The target is the cold shock-like protein CspA: MQTGIVKWFNDAKGFGFIKPDAGGDDLFAHFSEIRAEGFKSLQENQRVQFEVKNGPKGLQAANITPL

The starting binder is a nanobody, numbered sequentially along its chain: QVQLVESGGGLVQAGDSLRLSCAASGRSSSTFFMGWFRQALGKEREFVAVIIWAVGFPYYTDSVKGRFTISRDNAKNTVYLQMNSLKPEDTAVYYCARATRDRGYEFDEPSSMDYWGQGTQVTVSS

Here is the predicted structure of the unmutated complex.
Amino acid sequence: MQTGIVKWFNDAKGFGFIKPDAGGDDLFAHFSEIRAEGFKSLQENQRVQFEVKNGPKGLQAANITPL
Amino acid sequence: QVQLVESGGGLVQAGDSLRLSCAASGRSSSTFFMGWFRQALGKEREFVAVIIWAVGFPYYTDSVKGRFTISRDNAKNTVYLQMNSLKPEDTAVYYCARATRDRGYEFDEPSSMDYWGQGTQVTVSS
């Protein structure tokens, strides 16, 4: 479980990137991983809590919760 | 130094398929986005498709969704564009483009790309 800041997120396209507080590479964030009711979106500079998913296609943010 | 080498263009009839490929050569830095833009005669270069390299996630402009498929071969640093059900409106010079870093969410703008190929002509006759 990590924290970070939304670097950018495009509502129309449904994805963006999170900059982890711990450093390292930016993480891909897909709208399906956002844990919120209603329209799933993030805003630039929004603080989030998330897990890192290490799949065959690389590292992604998972279970993203707005803070 | 990175060079982009496109291939696969040509003249086809409406309804036909073509597959474009673009190989990135050289011992270059990482790839963030790689994909395709196109420019029809008398028009500005427009976004077609991109793949987010690290995760293989594709994104398409609306007019090609369901007909075009972008894919990658990570080992070969190569991106492909499978173009099915081609229409005369798809006639254009297709340019391979590569971004080496994230310059924000406007990845579908030409100014967000660092490297460009020479272009390959795709002509679709009715």
């Amino acid at each position: 479980m990590q924290t970070g800041i939304v670097k950018w997120f495009n509502d129309a396209k449904g994805f963006g990137f999170i900059k982890p507080d711990a450093g390292g590479d930016d993480l891909f964030a897909h709208f399906s991983e956002i844990r919120a009711e209603g329209f799933k979106s993030l805003q630039e500079n929004q603080r989030v809590q998330f897990e890192v998913k290490n799949g065959p296609k690389g590292l992604q943010a998972a279970n993203i919760t707005p803070l | 130094q990175v060079q982009l080498v496109e291939s696969g263009g040509g003249l086809v009839q409406a309804g036909d398929s073509l597959r474009l490929s673009c190989a990135a050569s050289g011992r270059s830095s990482s790839t963030f986005f790689m994909g395709w833009f196109r420019q029809a005669l008398g028009k500005e270069r427009e976004f077609v498709a991109v793949i987010i390299w690290a995760v293989g996630f594709p994104y398409y402009t609306d007019s090609v969704k369901g007909r075009f498929t972008i894919s990658r071969d990570n080992a070969k640093n190569t991106v492909y564009l499978q173009m099915n059900s081609l229409k005369p409106e798809d006639t254009a010079v297709y340019y391979c483009a590569r971004a080496t870093r994230d310059r924000g969410y406007e990845f579908d703008e030409p100014s967000s790309m660092d490297y460009w190929g020479q272009g390959t002509q795709v002509t679709v006759s009715s």

All structures and outcomes here are computed predictions, and none has been tested experimentally.

## Mutant 1

What does Thr31Ser/Gly56Asp/Tyr105Gln do to the starting nanobody?

Result: It is computed to be favorable and becomes the best design so far. In CDR2, Asp56 gains a contact with target Lys57, whose positive charge may suit an acid. In CDR3, Gln105 keeps tyrosine's contacts with target Trp8 and Asn10 and adds a hydrogen bond to the latter. Position 31 has no lasting contact either way.

Elsewhere, binder Ile52 reaches target Phe17, and binder Asp102 gains a backbone hydrogen bond with target Lys7. No single change can be credited.

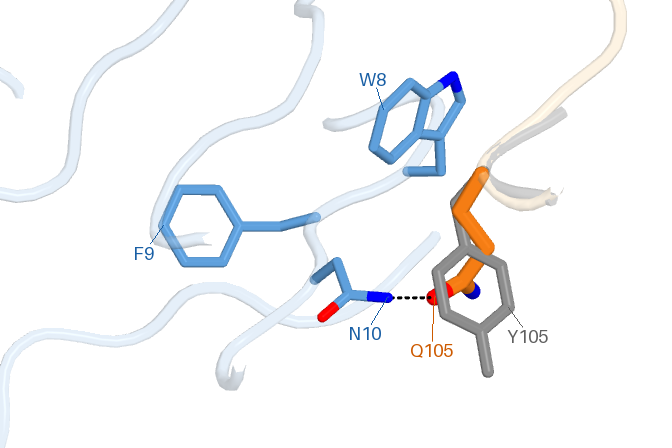
Tyr105Gln near target Trp8, Phe9 and Asn10, with the old side chain gray, the new one orange and target residues blue. These views use one predicted model apiece and draw its polar contacts as dashes; only those that persist from model to model count as bonds in the text.

## Mutant 2

Does Ser30Gly, in CDR1, make a difference?

Result: It is computed to be neutral and is not kept. Neither residue makes steady contact with CspA, so removing the side chain gives up no evident interaction.

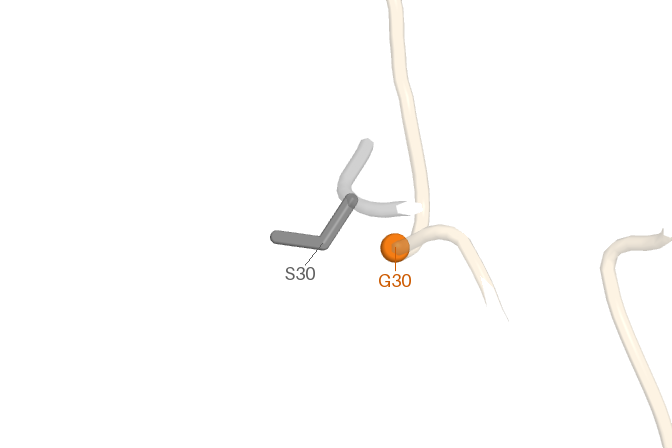
Ser30Gly, with no target residue near enough to draw.

## Mutant 3

What happens when Arg101Ala removes a charge from CDR3?

Result: Affinity is expected to stay about the same, and Arg101 is retained. In the current pose, neither arginine nor alanine consistently touches the target.

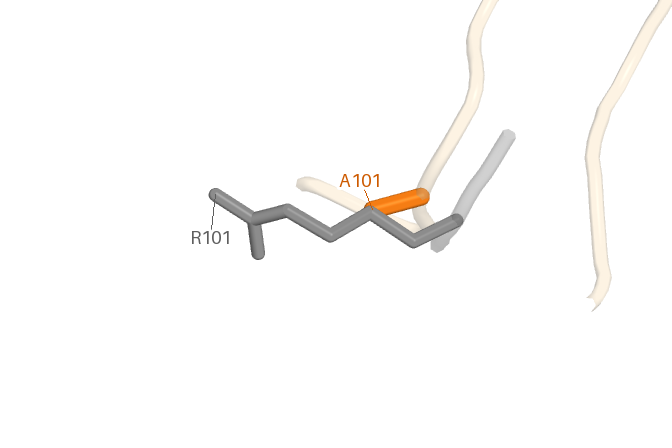
Arg101Ala, with no target residue close enough to show.

## Mutant 4

How does the binder respond to Asp56Glu/Tyr59Leu/Gly104Val?

Result: These changes are expected to enhance affinity, and all are carried forward. Glu56 still meets target Lys57, and Leu59 takes tyrosine's place against target Lys13 and Phe15. Where Gly104 only grazes target Trp8, Val104 rests on both Trp8 and Phe17. Covering those rings with a nonpolar side chain plausibly helps, though this change is not isolated.

The pose also shifts. Binder Val55 reaches target Gln60, and binder Tyr60 forms a backbone hydrogen bond with target Lys13. Target Phe17 now meets binder Arg101 instead of Phe32 and Ile52, while binder Asp102 loses its backbone hydrogen bond with target Lys7.

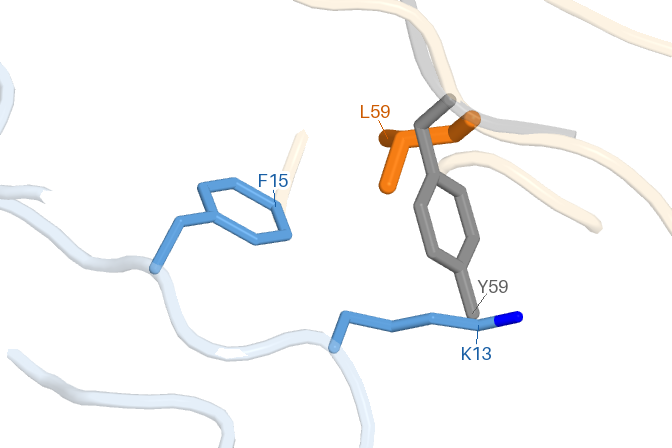
Tyr59Leu beside target Lys13 and Phe15.

## Mutant 5

What comes of adding a positive charge to CDR3 with Gln105Arg?

Result: The change is computed to be favorable, giving a new best design so far. In the shifted pose, Gln105 contacts only target Trp8. Arginine keeps that contact and adds a salt bridge to target Glu44, the likely source of the gain: its long side chain can lie against a ring while its charged tip reaches an acid.

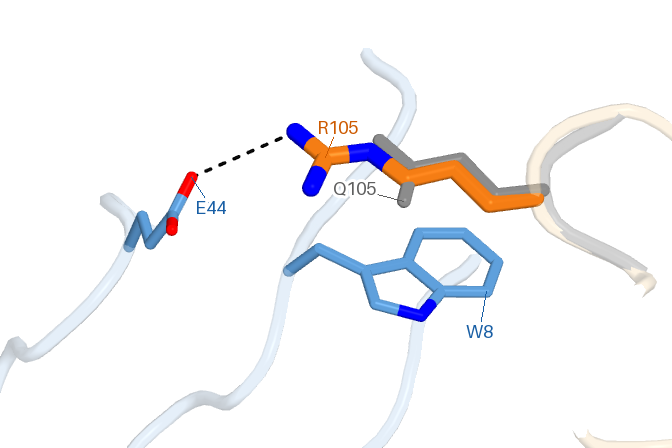
Gln105Arg with target Trp8 and Glu44.

## Mutant 6

How does the nanobody fare with Glu56Trp/Phe57Gly/Val104Trp?

Result: This mutant is expected to reduce affinity sharply and is dropped. No reliable pose emerges, so only the old contacts offer clues. Glycine removes the ring that lies against target Phe15, Phe28 and His30, while the tryptophans may be too bulky beside target Lys57, Trp8 and Phe17.

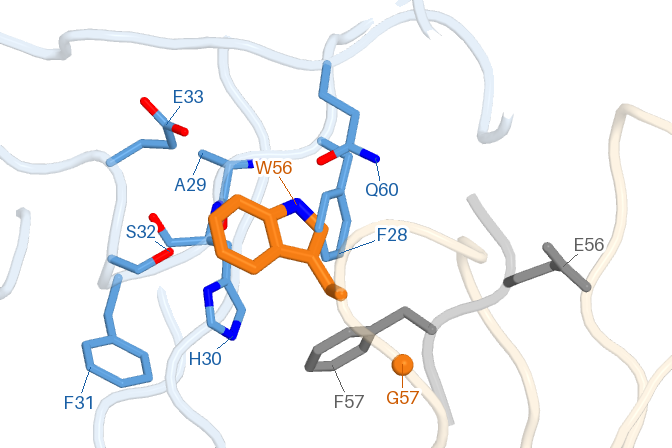
Glu56Trp/Phe57Gly laid onto the earlier pose, near target residues including Phe28, His30 and Gln60.

## Mutant 7

What if the binder carries Phe57Gln/Val104Phe/Phe107Trp?

Result: The combination is computed to be highly unfavorable and is not adopted. Its placement on CspA is uncertain. Glutamine puts a polar amide where Phe57 meets aromatic rings, and larger side chains at 104 and 107 could crowd their respective target partners, Trp8 and Phe17, and Lys13 and Phe15.

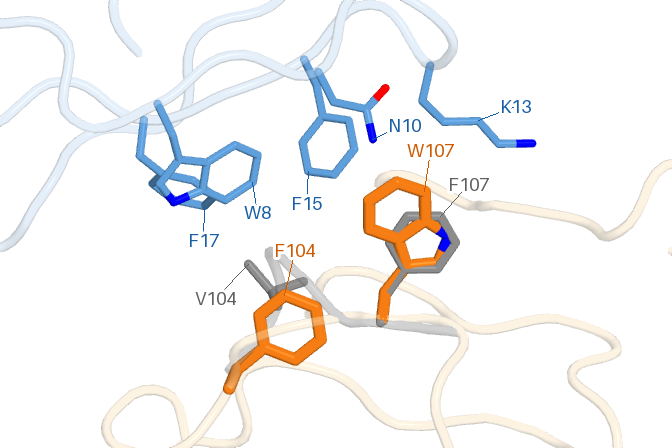
Val104Phe/Phe107Trp on the earlier pose, with target Trp8, Asn10, Lys13, Phe15 and Phe17.

## Mutant 8

What is the effect of Phe57Leu/Leu59Val/Phe107His in the binder?

Result: A large loss of affinity is expected, so the best design so far stands. All three original residues touch target Phe15. Smaller replacements, one of them polar, may cover that ring poorly, but there is no dependable pose to confirm it.

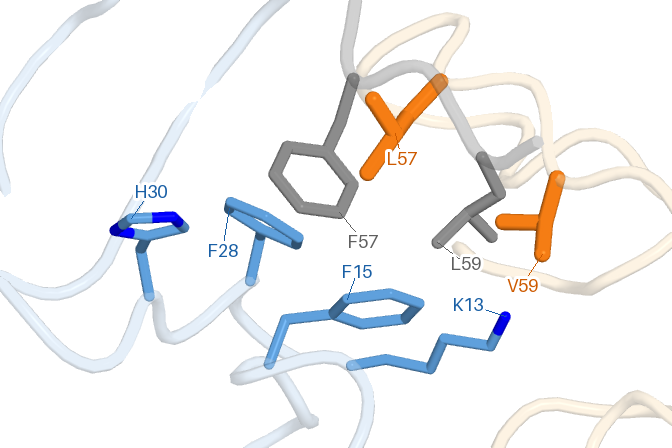
Phe57Leu/Leu59Val beside target Lys13, Phe15, Phe28 and His30.

## Mutant 9

Where does Ala54Glu/Phe57Tyr/Arg105Tyr leave the nanobody?

Result: Computed to be strongly unfavorable, it is set aside, and its contacts cannot be assigned. Tyr105 cannot form the salt bridge to target Glu44, and Tyr57 brings a hydroxyl that may not fit among the target's rings. Ala54 only brushes target Lys57 and Gly58; any attraction between Glu54 and that lysine is apparently not enough to compensate.

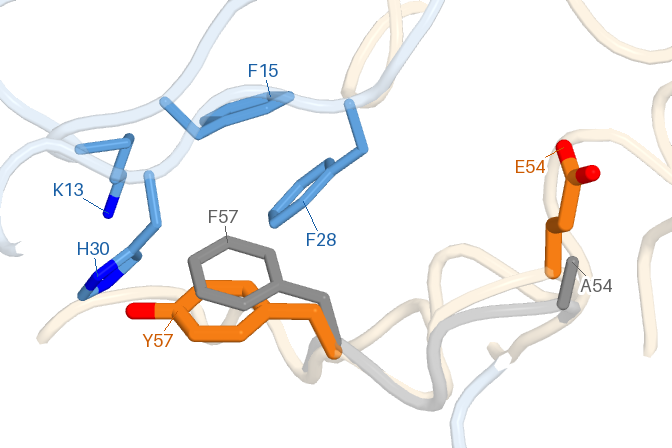
Ala54Glu/Phe57Tyr overlaid on the earlier pose, with target Lys13, Phe15, Phe28 and His30.

## Mutant 10

How do the isoleucines of Leu59Ile/Val104Ile/Phe107Ile affect the binder?

Result: They are expected to reduce affinity greatly and are discarded. The original residues together cover target Trp8, Lys13, Phe15 and Phe17, whereas the mutant has no convincing pose. Every replacement is nonpolar, which suggests that shape matters as well as hydrophobicity.

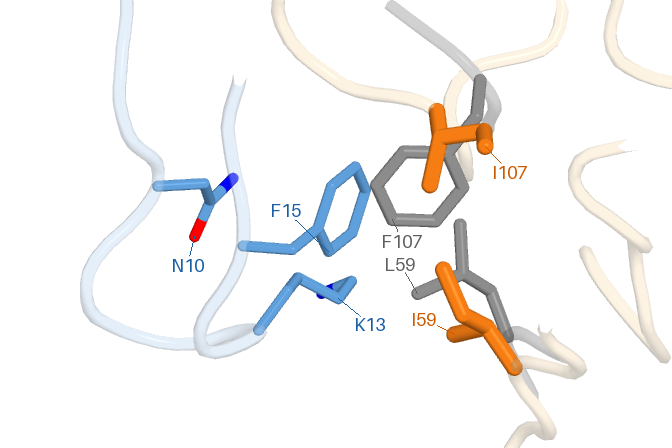
Leu59Ile/Phe107Ile near target Asn10, Lys13 and Phe15.

## Mutant 11

What follows from Ser31Gly/Leu59Ile/Arg105Lys in the nanobody?

Result: This set is computed to be unfavorable and is not kept. Position 31 still lacks a steady contact, and Ile59 retains target Lys13 and Phe15. Lys105 stays on target Trp8 but loses the salt bridge to Glu44. Lysine's shorter reach may explain the decline, although the other changes could contribute.

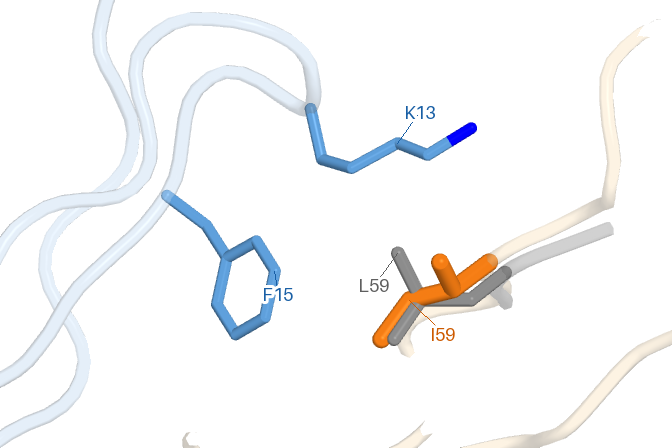
Leu59Ile next to target Lys13 and Phe15.

## Mutant 12

What does Leu59Gln do on its own in CDR2?

Result: It is expected to reduce affinity steeply, so leucine stays. No trustworthy pose is found. Leu59 lies against target Phe15 and Lys13, and a polar amide is probably a poor partner for the ring and the lysine's hydrocarbon stem.

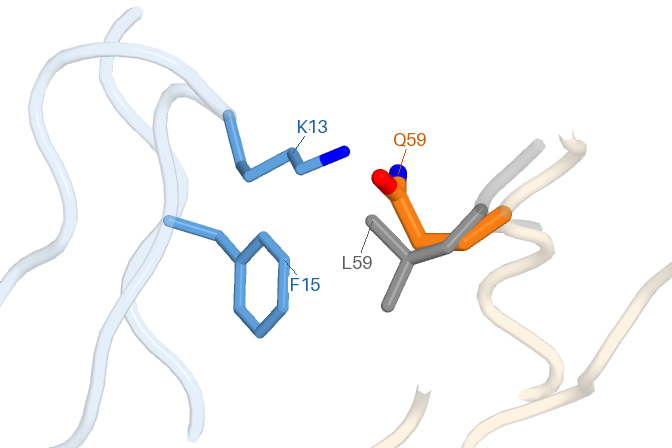
Leu59Gln with target Lys13 and Phe15.

## Mutant 13

How does CDR2 take Ile52Thr/Phe57Tyr/Leu59Glu?

Result: The mutant is computed to be very unfavorable and goes no further. Its binding geometry is unresolved. Each change adds polarity around target Phe15, and those at 52 and 57 also face target Phe28, so weaker hydrophobic packing is a reasonable inference, even with target Lys13 available to pair with Glu59.

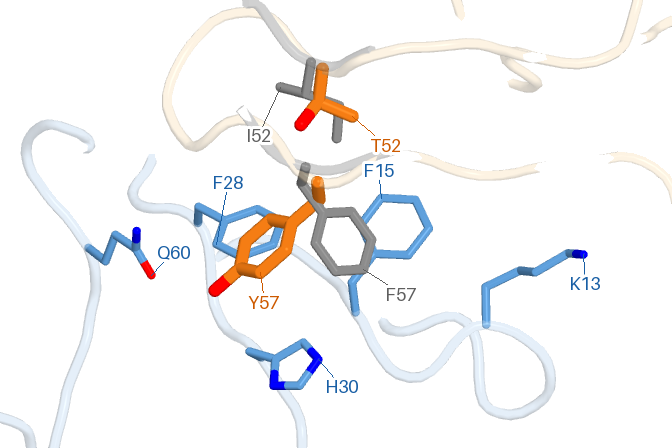
Ile52Thr/Phe57Tyr placed on the earlier pose, with target Lys13, Phe15, Phe28, His30 and Gln60.

## Mutant 14

What happens when Arg105Glu reverses a charge in CDR3?

Result: Much lower affinity is expected, and arginine remains. The mutant cannot be placed reliably, but the change would replace the salt bridge to target Glu44 with two neighboring acids. Since uncharged tyrosine and glutamine allow a pose in earlier designs, repulsion probably adds to the loss.

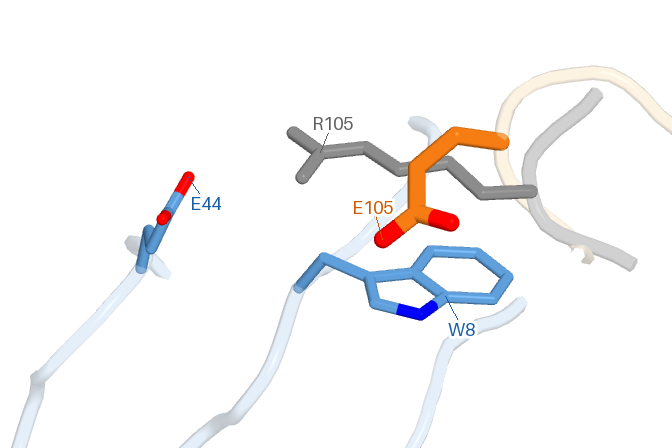
Arg105Glu superimposed on the earlier pose, beside target Trp8 and Glu44.

## Mutant 15

How does a binder with Phe57Tyr/Leu59Lys/Arg101Tyr compare?

Result: It is computed to be far less favorable than the best design so far, which is unchanged. Without a settled pose, the reasons are tentative. Lys59 may repel target Lys13, and Tyr57 again adds a hydroxyl. Arg101 by now touches target Phe17 and hydrogen bonds to the backbone of target Asp26, a pairing tyrosine may not reproduce.

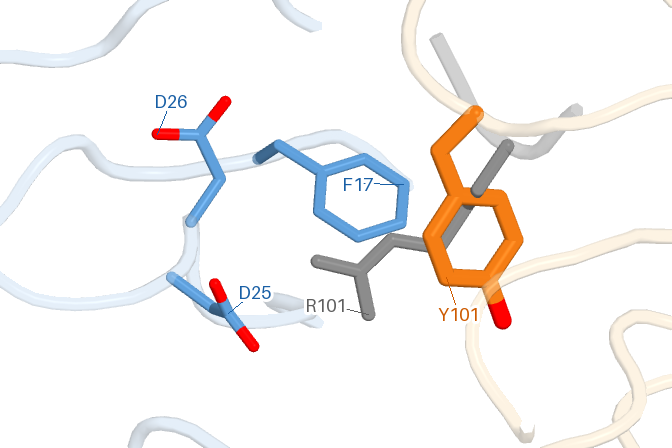
Arg101Tyr on the earlier pose, near target Phe17, Asp25 and Asp26.

## Mutant 16

What about Leu59Pro/Arg105Tyr/Phe107Leu in the nanobody?

Result: These changes are expected to reduce affinity severely and are left behind. No clear pose is predicted. Proline may distort the binder backbone beside Tyr60, Tyr105 gives up the charge that pairs with target Glu44, and Leu107 offers target Lys13 and Phe15 no ring.

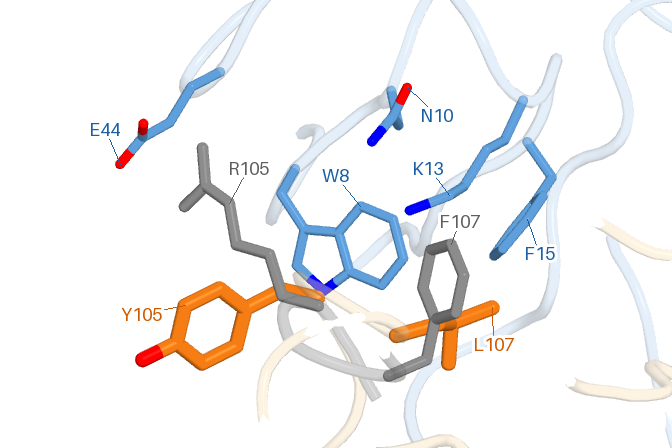
Arg105Tyr/Phe107Leu with target Trp8, Asn10, Lys13, Phe15 and Glu44.

## Mutant 17

What does Arg101Tyr/Arg105Asn/Phe107Gln do in CDR3?

Result: It is computed to be unfavorable by a wide margin and is not retained. The new contacts are unknown, but the changes put at risk the hydrogen bond to target Asp26 and the packing against target Phe15, and rule out the salt bridge to target Glu44. Their separate costs cannot be told apart.

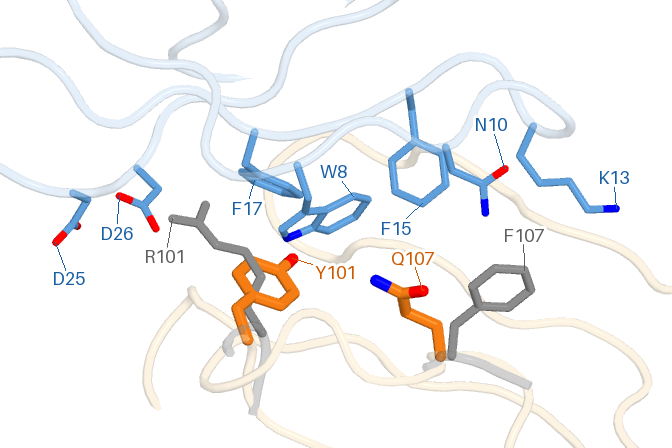
Arg101Tyr/Phe107Gln laid onto the earlier pose, near target residues including Lys13, Phe15, Phe17 and Asp26.

## What does CspA want from a binder?

The best design overall is mutant 5: QVQLVESGGGLVQAGDSLRLSCAASGRSSSSFFMGWFRQALGKEREFVAVIIWAVEFPLYTDSVKGRFTISRDNAKNTVYLQMNSLKPEDTAVYYCARATRDRVREFDEPSSMDYWGQGTQVTVSS

It carries Thr31Ser/Gly56Glu/Tyr59Leu/Gly104Val/Tyr105Arg and is computed to be far more favorable than the start, with moderate confidence in its predicted interface.

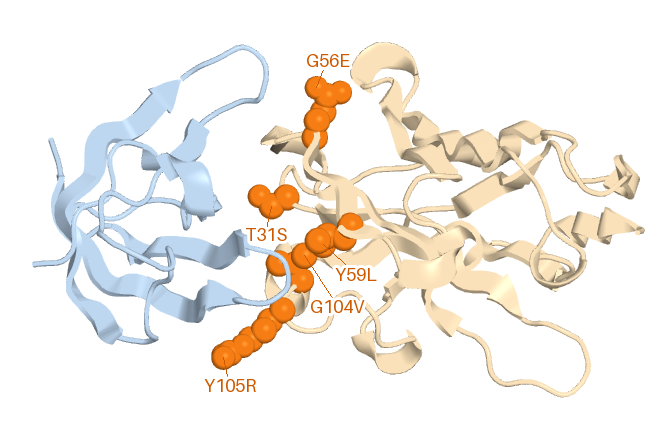
The whole final complex, with the target pale blue, the binder pale orange and side chains that differ from the start as orange spheres.

The predictions favor nonpolar side chains fitted to the aromatic rings on CspA's strands. Binder Ile52 and Phe57 cover target Phe15 and Phe28, binder Leu59 and Phe107 meet target Lys13 and Phe15, and binder Val104 spans target Trp8 and Phe17. Around this core, they favor arginine at binder position 105, on target Trp8 and paired with Glu44. The preferred design also has Glu56 beside target Lys57 and Arg101 bonded to the backbone of target Asp26, though neither contact is shown to help on its own.

The clearest things to avoid, each predicted from a single change, are polar glutamine at binder position 59 and a negative charge at 105. Every mutant replacing binder Phe57 or Phe107 is also computed to be strongly unfavorable. Those always carry other changes, so keeping both rings is the cautious choice rather than a demonstrated requirement.